# Fitting a minibinder to the helices of a VapC ribonuclease

A surface that mixes oily and charged side chains sets a binder two tasks: cover the nonpolar groups, and leave the charges either paired or in water. Our target, ribonuclease VapC from an unclassified Candidatus Bathyarchaeota archaeon, offers such a surface, built from helices and the loops between them.

Target sequence: MGTKPSLLDTTVFIAAAFPREKHHKEGRSIITSVEEGVLGEPVITDYILDEVVTFVRKKVGAAASIEILDAMANSPRLRLVIVESRHFEAGLQIFRTYEGLSFTDAISVAVMRDLGIEVIYSFDSDFDGIPGIVRLTTV

Starting binder, 94 residues: DLIDELIEVLDEYDDEEFALRMLKVLVEFPGVSKEEAEEYAERIEEKYPEYAEEARRVFETAVEEYKDYDEDEDEENREFIIGLFIIIFILALN

The two are predicted to dock like this:
Amino acid sequence: MGTKPSLLDTTVFIAAAFPREKHHKEGRSIITSVEEGVLGEPVITDYILDEVVTFVRKKVGAAASIEILDAMANSPRLRLVIVESRHFEAGLQIFRTYEGLSFTDAISVAVMRDLGIEVIYSFDSDFDGIPGIVRLTTV
Amino acid sequence: DLIDELIEVLDEYDDEEFALRMLKVLVEFPGVSKEEAEEYAERIEEKYPEYAEEARRVFETAVEEYKDYDEDEDEENREFIIGLFIIIFILALN
């Protein structure tokens, strides 16, 4: 029973990458803590990977998007969870229930519940109203 | 200086394959000039002499393939590149 399990939301990676983001310093601190091993192996989903990589490709180019894809998908400090039918089905119900969540956010909640994860690192306050989920902005 | 900062990151990582891959990132990156990307290429050629021919070839190929969508360069885009390199470096370290 090492560190408490957690999931990292898209907003953490975007904030850490872009110095002008409101939460840049917090996002950078979370990513640094990941590399230092303080968070164990926090989860990202393939939906989260998709959002980050697609955003980087559109914002700054194809080469950068490939680099961030490889970094996120192959990092030994991150646990990549591929969304399966059970997560999708649960996510649909969560999405219908919580109108503030994007579909990716609803899927993240489904994955967290499936894995028994209570902590999400995210700058999206729409997670604050979801039973069983604790949103953190700092480590 | 942007290139000095990027080279400082690469000195800590010291991986010639990573350094070469970042060349293409720089050439495509909004807000990084062709002259800045060439300066980076030259610094890599000096740092990794065994790969100097490859670095020059990667730079020239990327420049020929680069499409400038004529977006104005701005300070925000330049700041993004430093943050992005750091995150890629941090996550790729292990």
């Amino acid at each position: 029973m090492g560190t408490k399990p957690s999931l990292l939301d898209t907003t953490v990676f975007i904030a850490a990458a872009f110095p002008r983001e409101k939460h840049h310093k917090e996002g950078r601190s979370i990513i640094t803590s990941v590399e230092e091993g303080v968070l164990g192996e926090p989860v990202i989903t393939d939906y989260i990977l998709d959002e980050v990589v697609t955003f980087v490709r559109k914002k700054v180019g194809a080469a950068a998007s490939i680099e961030i894809l490889d970094a996120m998908a192959n990092s030994p400090r991150l646990r990549l969870v591929i969304v399966e039918s059970r997560h999708f089905e649960a996510g649909l119900q969560i999405f219908r229930t919580y109108e503030g969540l994007s579909f990716t956010d609803a899927i993240s909640v489904a994955v967290m519940r499936d894995l028994g994860i209570e902590v999400i690192y995210s700058f999206d306050s729409d997670f604050d109203g979801i039973p069983g989920i604790v949103r953190l902005t700092t480590v | 200086d942007l290139i000095d900062e990027l080279i400082e990151v690469l000195d800590e990582y010291d991986d010639e394959e990573f350094a070469l891959r970042m060349l293409k990132v720089l050439v495509e990156f909004p807000g990084v000039s062709k002259e800045e990307a060439e300066e980076y290429a030259e610094r890599i050629e000096e740092k990794y002499p065994e790969y100097a021919e490859e670095a020059r070839r990667v730079f020239e190929t990327a420049v020929e393939e680069y499409k400038d969508y004529d977006e104005d360069e701005d300070e925000e885009n330049r700041e993004f590149i430093i943050g992005l390199f750091i995150i890629i470096f941090i996550l790729a370290l292990n």

Every structure here is computed, and every gain, loss or tie is an estimate rather than a measurement. Each mutant is built on the running best and compared with it. Changes are always in the binder, and target residues are identified as such.

## The edges of the site

What do G83A and I86L do in the binder's helix 5?

Prediction: The mutant ranks about the same, so the starting design stays. G83 only grazes the target, whereas the added methyl of A83 rests on target A17 and P19. Meanwhile, L86 mostly loses the contact I86 has with target R28. The effects may cancel, or both may be small.

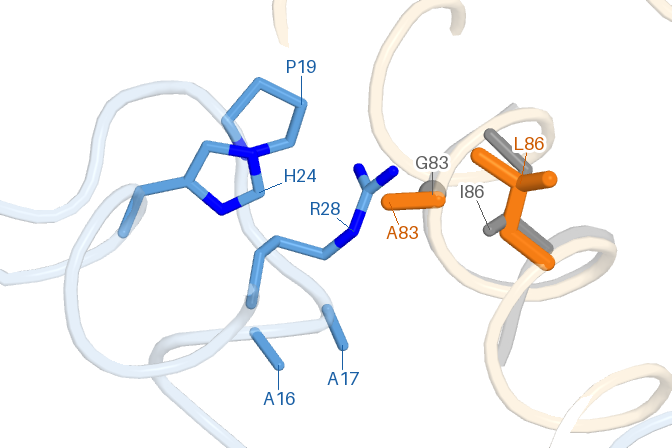
G83A and I86L near target A16, A17, P19 and R28, with old side chains in gray, new ones in orange and target residues in blue. Throughout, dashed lines are the polar contacts of just the one model drawn; the text follows the consensus of the predictions, so the two can differ.

How about two loop changes, F29A and L93S?

Prediction: This pair ranks better and becomes the running best. Alanine gives up most of F29's contact with target V60, while binder N77 reaches that valine and binder E76 forms a salt bridge with target K59. S93 brushes target E35, where L93 has no lasting partner. Removing the ring may let helix 5 settle closer, but neither change is tested alone.

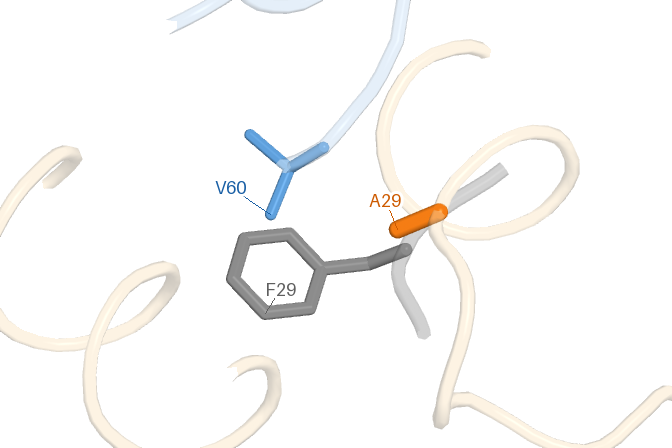
F29A beside target V60.

What follows from E75G and N77D in helix 5?

Prediction: The ranking holds level, and neither is kept. G75 drops a faint contact with target R20. D77 replaces N77's hydrogen bond to target K59 with a salt bridge, but loses target V60, and binder E76 loses its own bridge to K59. The lysine seems simply to trade partners.

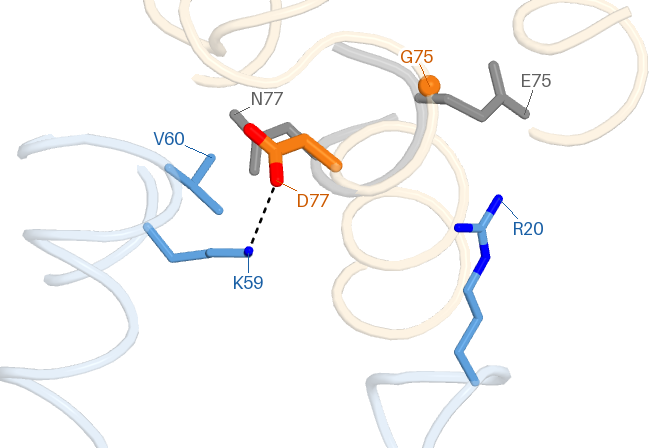
N77D and E75G with target R20, K59 and V60.

And if E79L makes a nearby acid nonpolar?

Prediction: The mutant is about as likely to bind, by the model, and is set aside. E79 lies against target P19 and pairs with target R20's charge. Leucine lies against both, so nonpolar contact may compensate for the salt bridge.

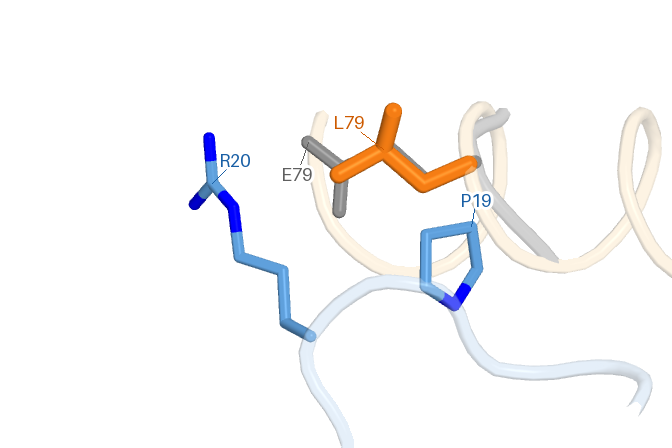
E79L next to target P19 and R20.

## The nonpolar face of helix 5

What happens with L84F and I90V?

Prediction: We expect a weaker binder, and the running best stands. L84 sits on target V56 and I68. The larger phenylalanine keeps I68 but leaves V56 for target A64 and E67, and binder F80 loses target F55 and V56. V90 retains I90's partners, target I31 and E35. Crowding at 84 is a plausible cause, though the pair cannot prove it.

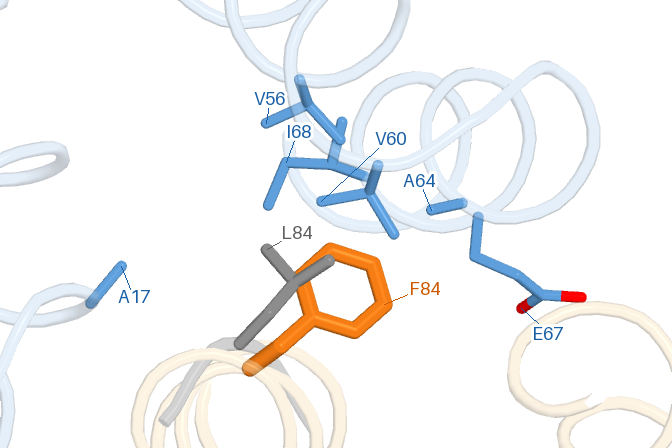
L84F among target V56, V60, A64, E67 and I68.

How does the combination of F80S and I88M fare?

Prediction: It ranks worse and is dropped. F80 nestles among target A17, F18, F55, V56, K59 and V60, of which the small, polar serine keeps only F18. M88 adds target A71 to I88's contacts with target E67 and I68. Emptying the pocket around 80 probably outweighs that addition.

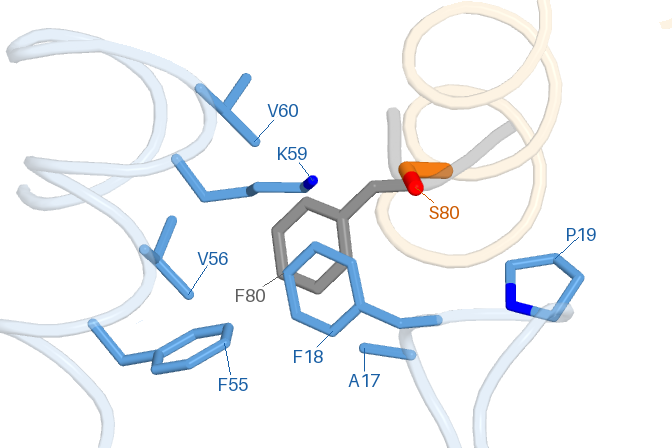
F80S amid target A17, F18, F55, V56, K59 and V60.

Near the binder's C-terminus, what do L91N and S93K do?

Prediction: By the model, binding becomes less likely, so both are discarded. L91 touches target A71 and L78, and its backbone hydrogen-bonds to target S75. Asparagine retains only A71, and K93 loses serine's light touch on target E35. A polar amide probably suits this oily patch poorly, although the lysine may contribute.

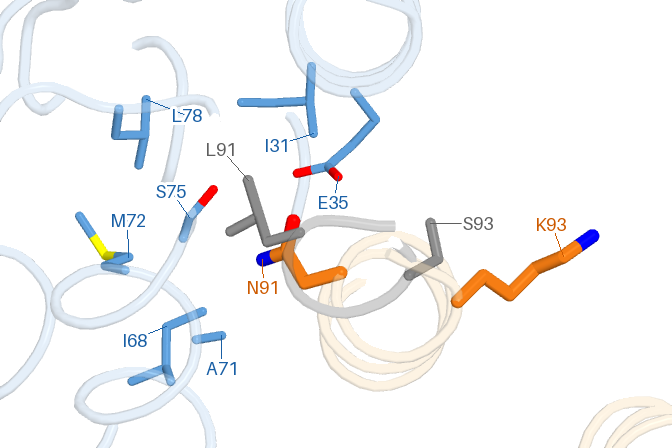
L91N and S93K near target E35, A71, S75 and L78.

What about A29E in the loop with F80Y in helix 5?

Prediction: The mutant ranks far worse and goes no further. The model finds no reliable placement for it, so there are no new contacts to read. Glutamate would bring a charge near target V60, and tyrosine a hydroxyl into F80's largely nonpolar pocket. Either could be costly, since polar groups resist leaving water.

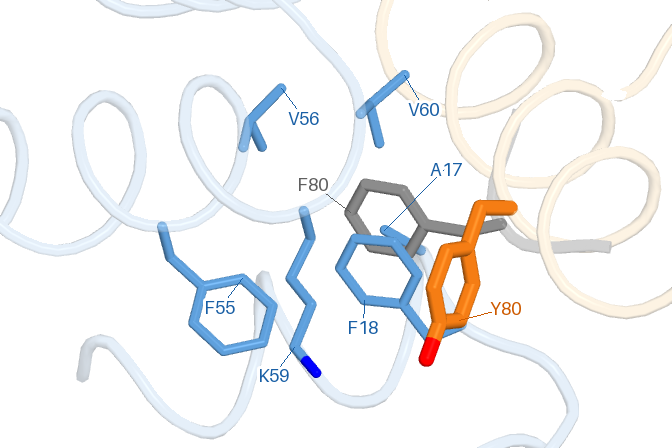
F80Y with target A17, F18, F55, V56, K59 and V60.

## Helix 2 and the flanks of helix 5

Does R21K in helix 2 make a difference?

Prediction: The ranking is essentially unchanged, and arginine stays. Lysine still leans on target E67 but lacks R21's salt bridge to it, suggesting that the bridge contributes little.

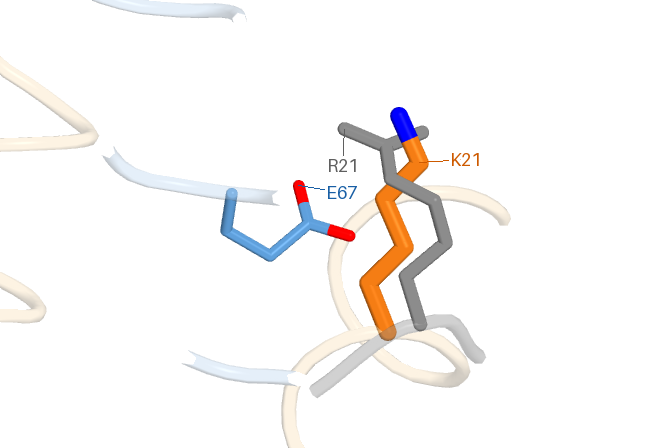
R21K beside target E67.

What does F89L do in helix 5?

Prediction: It is expected to be a stronger binder and takes over as the running best. Neither side chain has a persistent contact with the target, so the contacts offer no explanation. Leucine may fit the binder's own fold better.

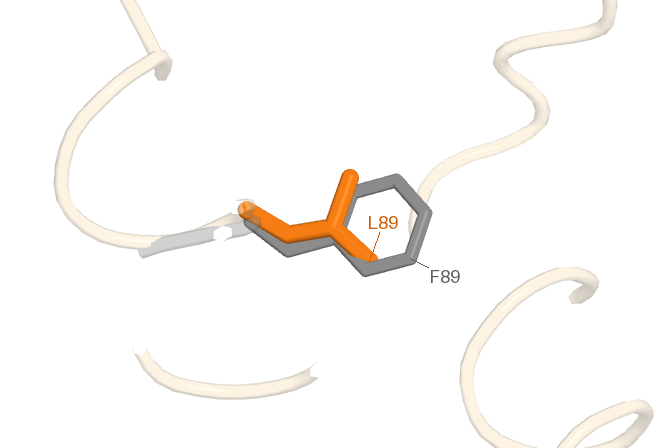
F89L, with no target residue close enough to draw.

Back in helix 2, how does K24R compare?

Prediction: It ties with the running best, which keeps its lysine. Both side chains rest on target A63, and an alanine methyl offers arginine's charged tip nothing extra.

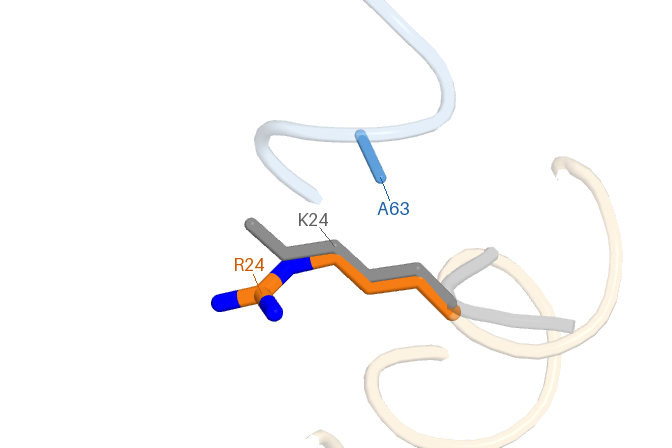
K24R next to target A63.

What if M22Q and E76Q put a glutamine in each helix?

Prediction: This mutant ranks worse and is not kept. Q22 adds a hydrogen bond to target E67, which M22 merely touches. Q76 stays on target F18 and R20 but gives up E76's contact and salt bridge with target K59. Losing that charge pair may be the cost, though the changes are not separated.

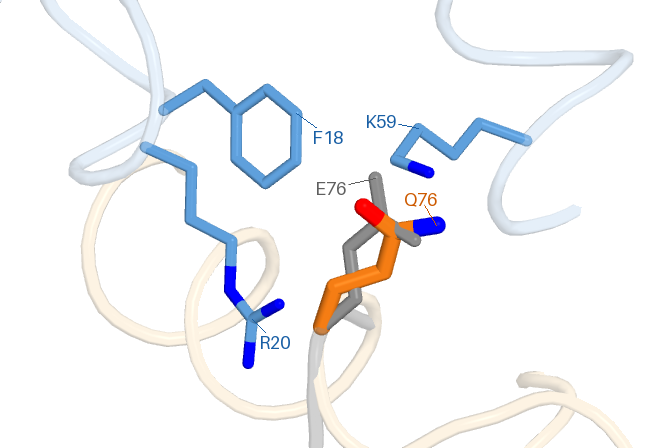
E76Q with target F18, R20 and K59.

## Along the two contact helices

How do E75R and L91M fare, at opposite ends of helix 5?

Prediction: They make binding less likely, by the model, and are left behind. R75 loses E75's slight contact with target R20. M91 keeps target A71 and reaches target F13 and M72, but forfeits target L78 and the backbone hydrogen bond to target S75. L91N loses those same contacts, hinting that leucine's shape matters, though both mutants carry a second change.

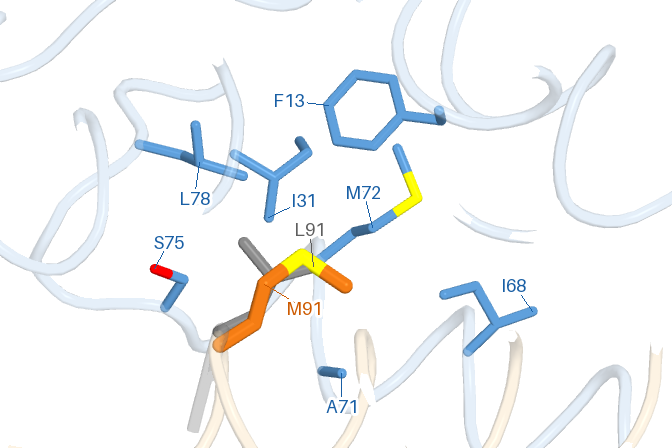
L91M among target F13, A71, M72, S75 and L78.

What does F80M do by itself?

Prediction: A weaker binder is expected, so phenylalanine remains. Methionine holds target A17, F55 and V60 but misses target F18, V56 and K59. Binder E76 and N77 also lose their polar bonds to K59. This single change suggests that being nonpolar is not enough: the broad ring seems to fill the pocket and position its neighbours.

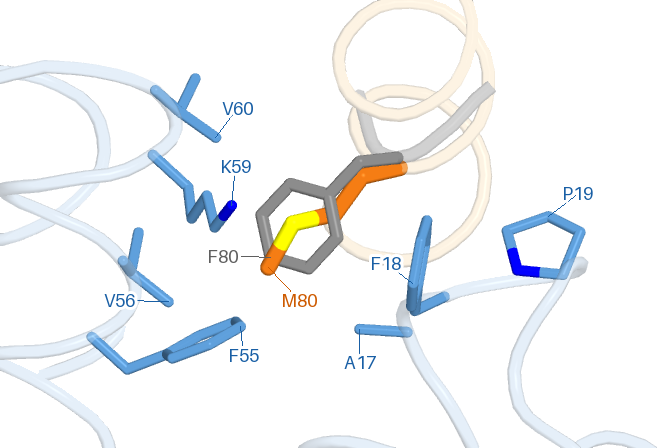
F80M amid target A17, F18, F55, V56, K59 and V60.

And M22A in helix 2?

Prediction: It ranks better and is carried forward. Alanine gives up M22's contact with target E67, which the binder's F18 now takes up. Binder Y13 gains a hydrogen bond to target E35, and the backbone of binder I90 gains one to target R77. Those bonds also appear with F80M, so they cannot be the whole story. A small residue may let helix 2 sit more comfortably, a relief that glutamine would not offer.

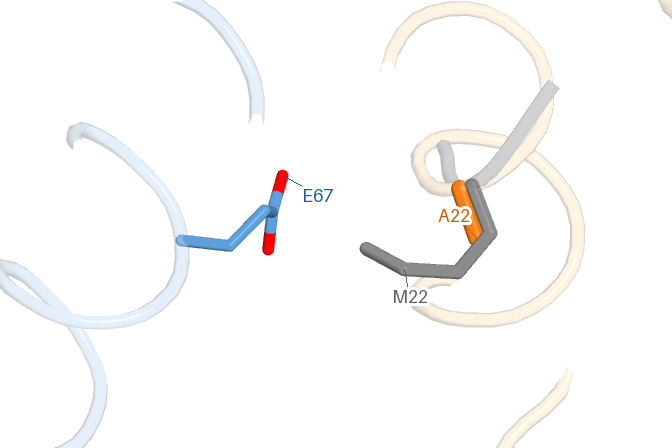
M22A beside target E67.

What comes of L20I in helix 2 with I86R in helix 5?

Prediction: The pair is expected to bind more strongly and becomes the running best. Position 20 has no regular target contact before or after. Where I86 rests on target R28, R86 puts a positive charge near another, which is normally unfavorable. Binder Y13 gains packing against target E35, but the contacts do not really explain the result, and neither change can claim it alone.

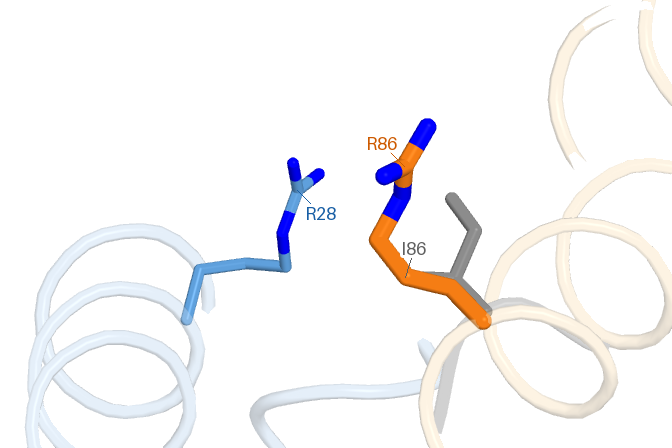
I86R next to target R28.

## The whole interface

That mutant is the overall best, carrying L20I, M22A, F29A, I86R, F89L and L93S. It ranks far better than the starting design, and the model is confident of its interface.

Final binder: DLIDELIEVLDEYDDEEFAIRALKVLVEAPGVSKEEAEEYAERIEEKYPEYAEEARRVFETAVEEYKDYDEDEDEENREFIIGLFRIILILASN

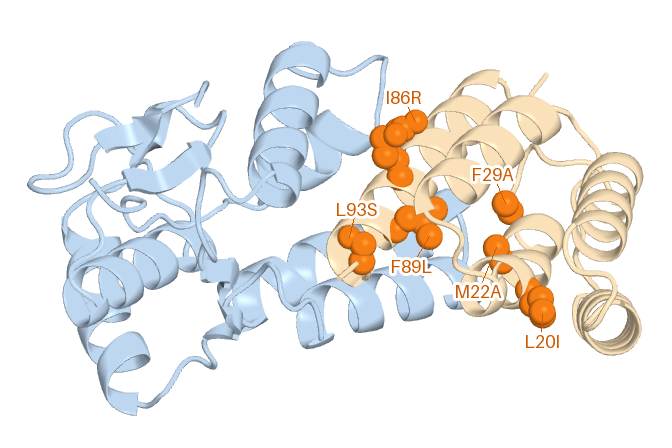
The final complex, with the target in pale blue, the binder in pale orange and side chains that differ from the start as orange spheres.

## What this target wants

The predictions favor a nonpolar stripe along helix 5. Its best-supported member is F80, in the pocket around target F18, F55, V56 and V60. They also favor leucine at 84, against target V56 and I68, and at 91, against target A71, M72 and L78, though that evidence comes from paired changes. Binder I87, I88 and I90 complete the stripe.

At the rim, the favored design meets target K59 with the acid of E76 and the amide of N77. Helix 2 lays V25 over target A63 and A64, and E28 hydrogen-bonds to the target backbone nearby. Positions 21 and 24 accept lysine or arginine, and 79 accepts glutamate or leucine.

The predictions also favor alanine at 22 and leucine at 89, with less certain support for alanine at 29 and serine at 93. They argue against replacing F80 and, more tentatively, against a ring at 84, an amide or methionine at 91, a charge at 29, or neutralizing 76.